Side-chain choices for a minibinder against a bacterial methyltransferase domain

The surface this binder covers is mostly helical: a patch of alanines and larger nonpolar side chains, with glutamates, an aspartate, a histidine and arginines around it. It belongs to a bacterial methyltransferase type 12 domain-containing protein.

Target sequence: MRPVAELADKQRIAASFSRHSSTYDTHAAEQLAGSAELVAYAAHYAADIAPGPVLEIGCGTGFLSAELAAIFPDRDLEFTDLSSAMLAHCRERIAAAGRARPTQRYRVLDGDRLDVEGRYALVAANFVVHWFADLAGGLGRMARALQPGGLLLCAYPGVDSYREWREQCLRQGVPCSANLLPDRATVAAALAGVAIEQGQREVRLRFACAREFFGHLQRTGAGISTRGVTSRPGQLRRLIRGWDEHCPDGVDITCHVHYLAARKEG

The starting minibinder, 77 residues long: RKEFLKKYILQLINDYAKETGKSYEDVKSKFVKIAKQFKSGEIPNDEEWSDAVLAEFGDQNDDGNNLAAVGLRYLKR

Computed backbone of the complex, before any changes:
């Protein structure tokens, strides 16, 4: 991708999430699953993480953020997102949970352009790295941001996620606008440091019909394509009709949630 | 590690009880029952553990998901 196309995609991504921030929580089951696995890592390793600040990239409406605030109440926590609307919701969630602290910071940040070295004891990113223009480079920058012995926690939808969508596009003869998603081997290779743990689990999403699934993508702000492939309105209508005819009892969508904890060598 | 995980689980239980208006002791008792079933092998694997916790505490909220994931780490380690 050219640099101009990358910037335009980032602006489209941020705008999409900003437009849908008020409906995000009600339809984000796959991100809740990712968040919970990262919470489990953070709680598990909390006593082993040396002193230092915590960075969250792509905090969204603050599901993981609220738990990081609970686990690390005395650390400097920095919550970041491309969308200032998301940061506002994140702040509200933390405050509503009674976890706000004067040492907490909220900053608009493109995690793909993170440019610090050796700063953080912990960097966490839930369902954000698959939006990076350069996956390996972005992961590398997050790892470089860690102190020696610092911990990177990351969860993301894997390459096999949403395969039902791609299968229906093929069946109905329509171009597929689904974004390319990370494969596990590419992520592992990009993290030159040693991954401490990794796991995966399948999250099954159920919708009454195909239109409801595409509504889910819109409401979570994840409906934007970064591949440059667009469906014309008639093609989308054909896809929805054919999918509902093929699956009259409803639509299943598979999300393969991958998650990892990786430690920077000290 | 286990001491921190235990304290955090109890905090999650307390938060769930407050949010739902349920008794802390009742919520804790239900979680402990599921934990004993997992330790005894009555709940034989990680998937059934998660299913049992989510069935009791809800799969559409962060408390149930967090209890399932954190609880598993506590019980296996």

All structures and outcomes here come from computation, with nothing measured at the bench.

In the starting model, binder helix 1 lays F4, L5 and Y8 around target A43. Binder helix 4 sets A69 and V70 against target A36 and A40, with its R73 further along the same face. Each mutant is made from the best design so far, the incumbent, and compared with it.

1. Following N66W+V70I+R77H, the complex shows severely impaired predicted binding. In the incumbent, binder N66 grazes target A36, V39 and E67, V70 rests on target A40, and R77 on target H44. The mutant cannot be placed reliably. Larger side chains may crowd helix 4 off this close-fitting surface, but no single mutation can be blamed.

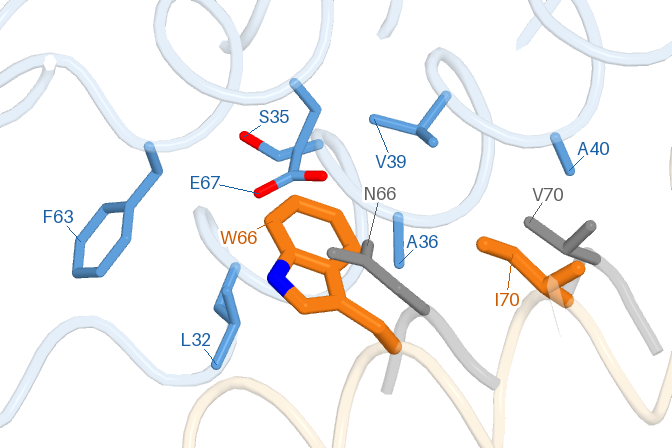
N66W and V70I near target A36, V39, A40 and E67, with old side chains gray, new ones orange and target residues blue. Throughout, dashed lines are the polar contacts of just the one model drawn; the text counts only contacts that most of the models share.

2. With L12T+Q60L+R73A on the binder, predicted affinity falls far below the incumbent's, and no trustworthy pose emerges. Binder L12 and Q60 only brush target E67 and L32, respectively. R73 lies against target A40, Y41 and H44 and forms a salt bridge with target E197, which makes its loss the main suspect.

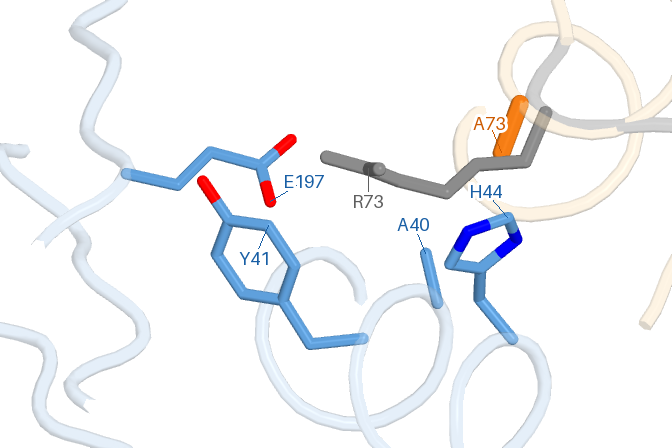
R73A beside target A40, Y41, H44 and E197.

3. With R73L in place, the binder is predicted to underperform the incumbent badly, again without a dependable pose. Replacing this arginine is therefore damaging by itself. Leucine offers nonpolar surface, but it is shorter, branched and unable to pair with target E197, so the position probably needs arginine's reach, its charge or both.

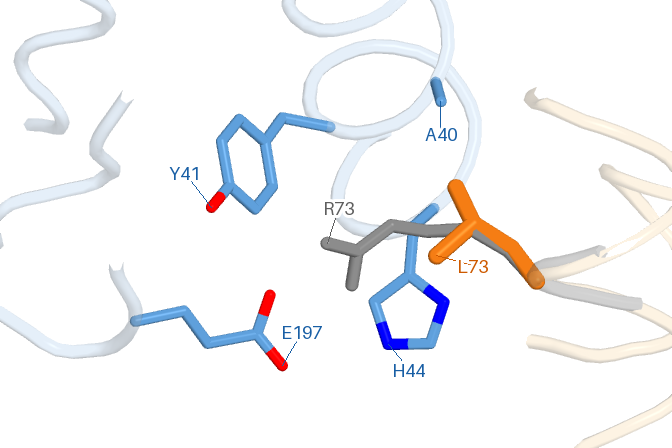
R73L laid onto the incumbent's pose, with target A40, Y41, H44 and E197.

4. D59A likely favors complex formation, and this mutant becomes the incumbent. The aspartate, in a binder loop, has no lasting contact with the target, whereas alanine lightly touches target A29 and L32. Those contacts are thin grounds for the gain. Removing a charge near nonpolar surface, or changing the loop's preferred shape, may contribute.

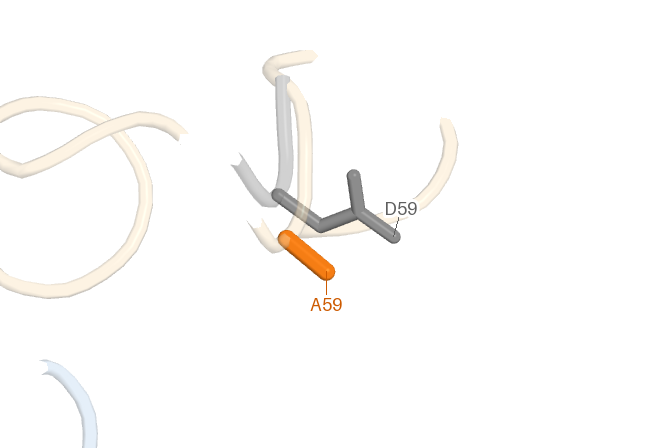
D59A on the binder, with no target residue near enough to draw.

5. The N66A mutant is judged far worse than the incumbent in modelled binding. Binder N66 now sits against target A36 and V39, while alanine manages only a glancing contact with A36. The shorter side chain probably leaves a gap under helix 4. A new salt bridge between binder D62 and target R93 does not compensate.

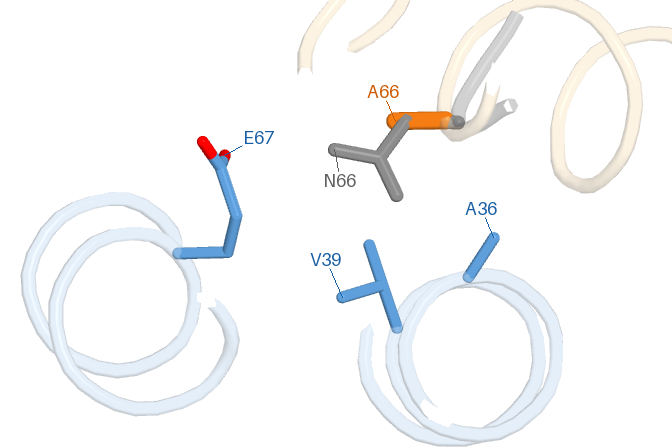
N66A with target A36, V39 and E67.

6. For R1K+Q60E+R77A, expected affinity is similar to the incumbent's, and the mutations are not kept. Lysine preserves the salt bridge to target D48 and the contact with target H44, though not arginine's hydrogen bonds. Binder E60 still skims target L32, and A77 lets go of target H44. Barring effects that cancel, neither terminal arginine looks essential.

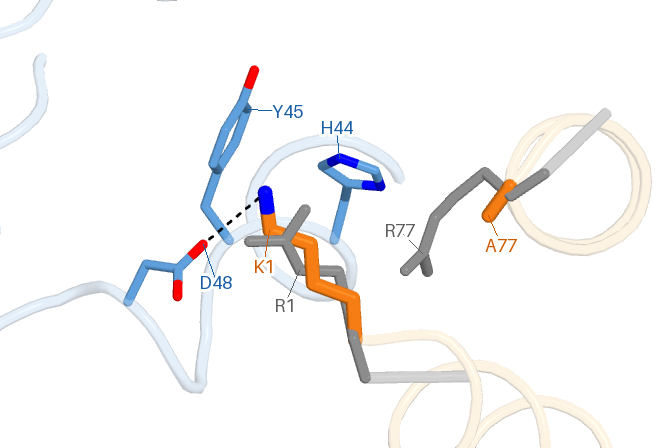
R1K and R77A near target H44, Y45 and D48.

7. Following Q11A+S50E+N66I, computed binding is greatly impaired. Binder A11 gives up faint contacts with target E67, A70 and R99. On helix 3, E50 brings a negative charge close to target E37, while on helix 4, I66 meets target A36 and E67 but loses V39. Both charge repulsion and a poorly fitting isoleucine are plausible causes.

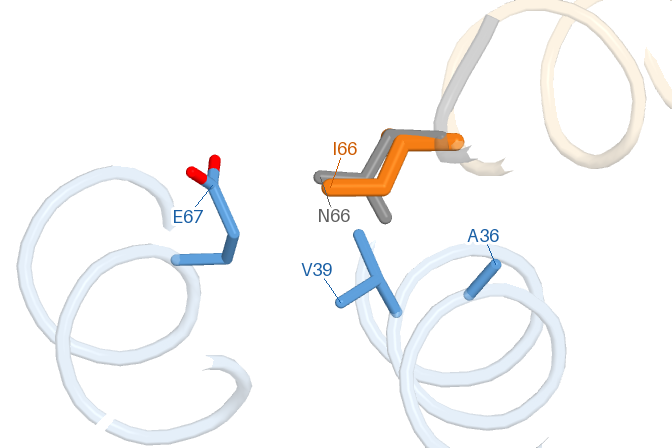
N66I alongside target A36, V39 and E67.

8. S50Y raises predicted affinity over the incumbent and is carried forward with D59A. Serine only just reaches target R201. Tyrosine lies against both target R201 and E37 and hydrogen-bonds to the glutamate. Its ring seems to span the gap from helix 3, delivering a hydroxyl that suits an acidic neighbor.

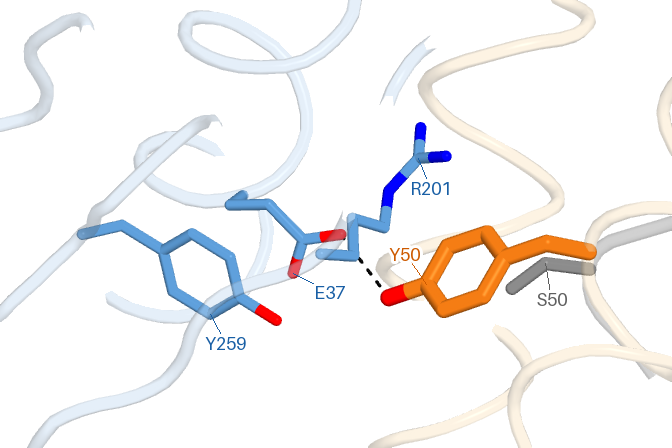
S50Y with target E37, R201 and Y259.

9. With Q11D in place, the binder roughly matches the incumbent in the model, so glutamine stays. Its light contacts with target A70 and R99 disappear, suggesting that this helix 1 position contributes little. Binder Y50 also stops leaning on target E37, at no evident cost.

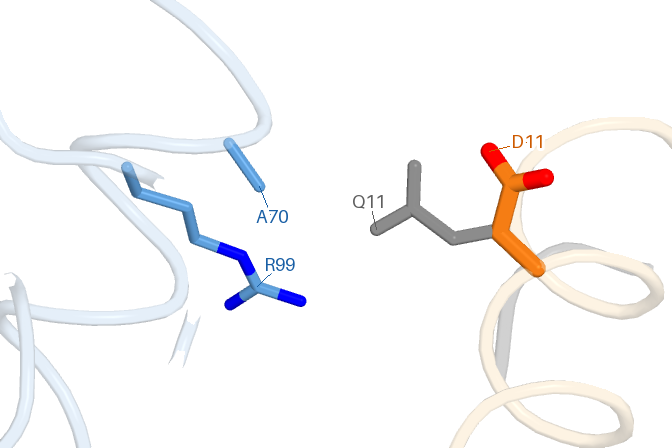
Q11D near target A70 and R99.

10. Y50D likely disfavors complex formation, and strongly. The hydrogen bond to target E37 and the ring's packing both go, leaving a marginal contact with target R201. Aspartate might look like a partner for that arginine, but no salt bridge appears. It is probably too short, and an acid may be unwelcome near E37.

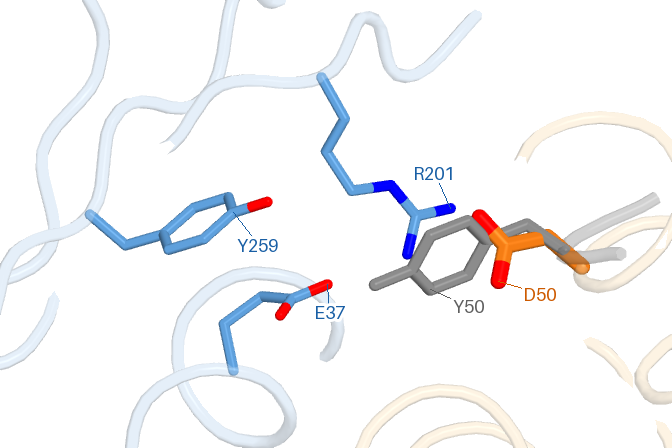
Y50D beside target E37, R201 and Y259.

11. The R1L+Y50A+D63N mutant is judged far worse in predicted binding, and its position on the target is uncertain. It removes the binder side chain that pairs with target D48, the ring that meets target E37 and R201, and a negative charge near target E67. Given Y50D, losing the tyrosine is the likeliest cause, although it is not isolated here.

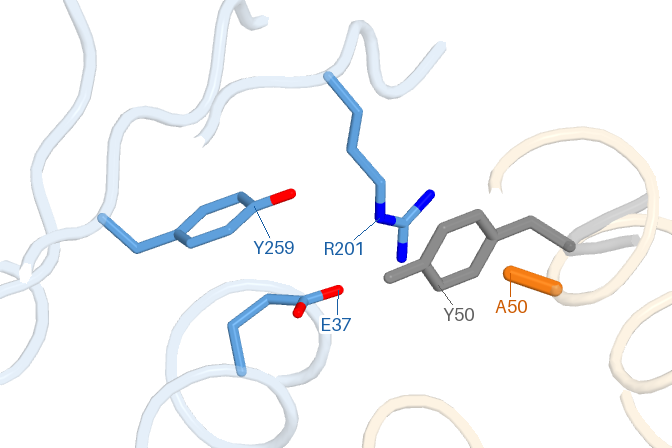
Y50A superimposed on the incumbent's pose, with target E37, R201 and Y259.

12. For N66I alone, expected affinity is lower than the incumbent's. Isoleucine keeps asparagine's contacts with target A36 and V39 and adds target E67, so touching more residues is no guarantee of improvement. A branched nonpolar group may sit poorly beside that carboxylate. Binder Y50 also loses its packing against target E37, but Q11D tolerates the same loss.

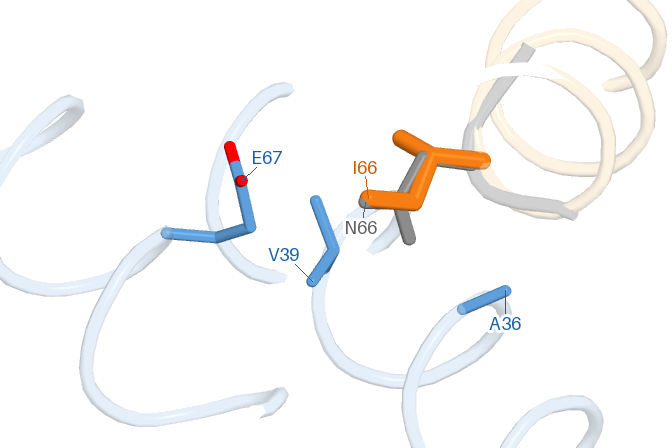
N66I among target A36, V39 and E67.

13. Following R1G, modelled binding is essentially unchanged, and the incumbent stands. The salt bridge to target D48 gives way to a backbone-to-backbone hydrogen bond with target H44. Either that bond compensates, or an ion pair at the end of the chain is worth little to begin with.

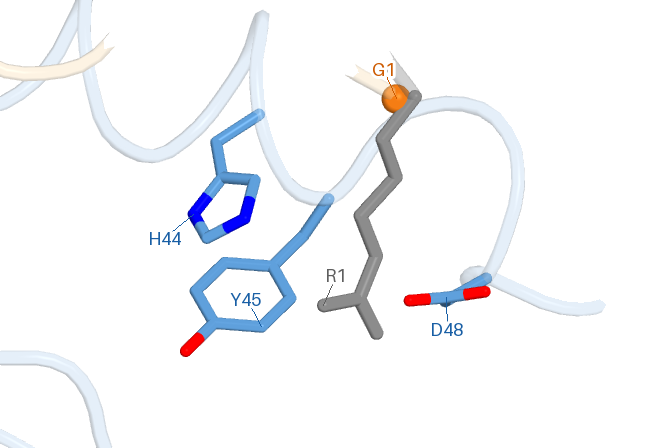
R1G with target H44, Y45 and D48.

14. D62A+D63I+R77L increases predicted affinity, and all three mutations join the incumbent. Binder A62 keeps the contact with target F63 without holding a charge against its ring. Binder I63 has no persistent target contact but removes an acid close to target E67. L77 settles against target H44, which the incumbent's arginine only brushes. Elsewhere, binder R1 gains a hydrogen bond to the H44 backbone, binder D15 comes near the like charge of target E67, and Y50 eases off target E37. Shedding negative charge from helix 4 is a reasonable explanation, but the credit cannot be divided.

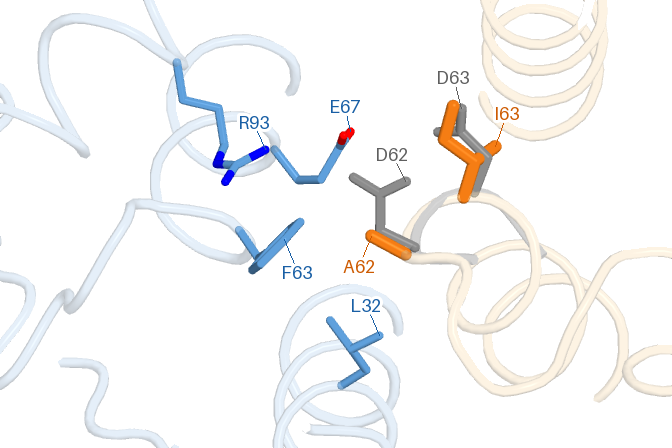
D62A and D63I near target L32, F63, E67 and R93.

15. With R1Q+E47K+D51Q in place, the binder is predicted to be about level with the incumbent, which is retained. Glutamine hydrogen-bonds to target H44 and D48, standing in for arginine without a salt bridge. Binder positions 47 and 51, on helix 3, make no sustained target contact before or after. Target H44 gains a hydrogen bond from binder R73 and loses its contact with binder L77.

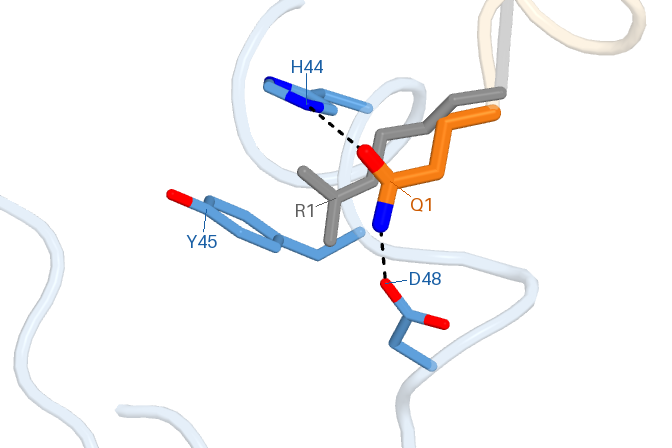
R1Q beside target H44, Y45 and D48.

16. R1K likely leaves complex formation unaffected and is not adopted. Lysine still lies against target H44 and pairs with target D48. Arginine's hydrogen bonds to the histidine are lost and appear dispensable.

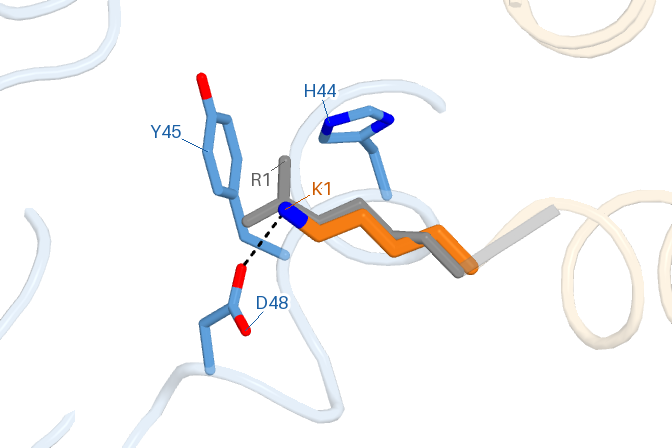
R1K with target H44, Y45 and D48.

The best design overall is mutant 14, which carries S50Y+D59A+D62A+D63I+R77L. It is predicted to bind far better than the start, and its interface is modelled with confidence.

Final sequence: RKEFLKKYILQLINDYAKETGKSYEDVKSKFVKIAKQFKSGEIPNDEEWYDAVLAEFGAQNAIGNNLAAVGLRYLKL

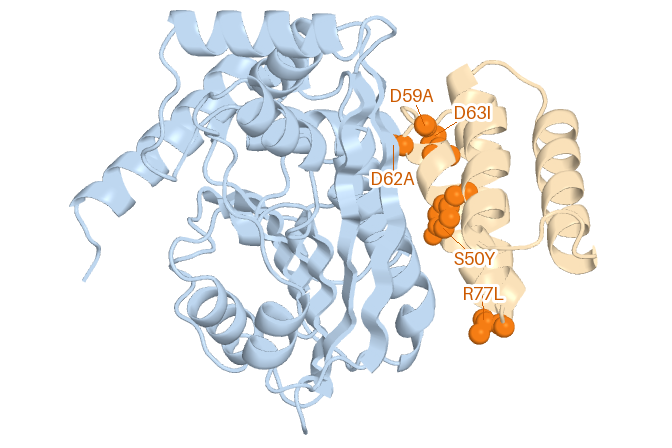
The whole final complex, with the target pale blue, the binder pale orange and side chains that differ from the start as orange spheres.

So what does this target want? The predictions favor a close nonpolar fit with well-placed polar groups around it. Binder F4, L5, Y8, A69 and V70 cover the patch formed by target A36, V39, A40, A43 and I71, though none is tested alone. The clearest preferences are on binder helices 3 and 4: arginine at 73 to reach target E197, tyrosine at 50 to meet target E37 and R201, and asparagine at 66, where both alanine and isoleucine fare worse.

The models also prefer alanine to aspartate at binder position 59 and, as a group, nonpolar residues at 62, 63 and 77. Position 1 accepts lysine, glutamine or glycine, and position 11 accepts aspartate. They argue against an acid at 50, a shorter nonpolar residue at 73 and, less certainly, extra bulk where helix 4 meets the target's alanines.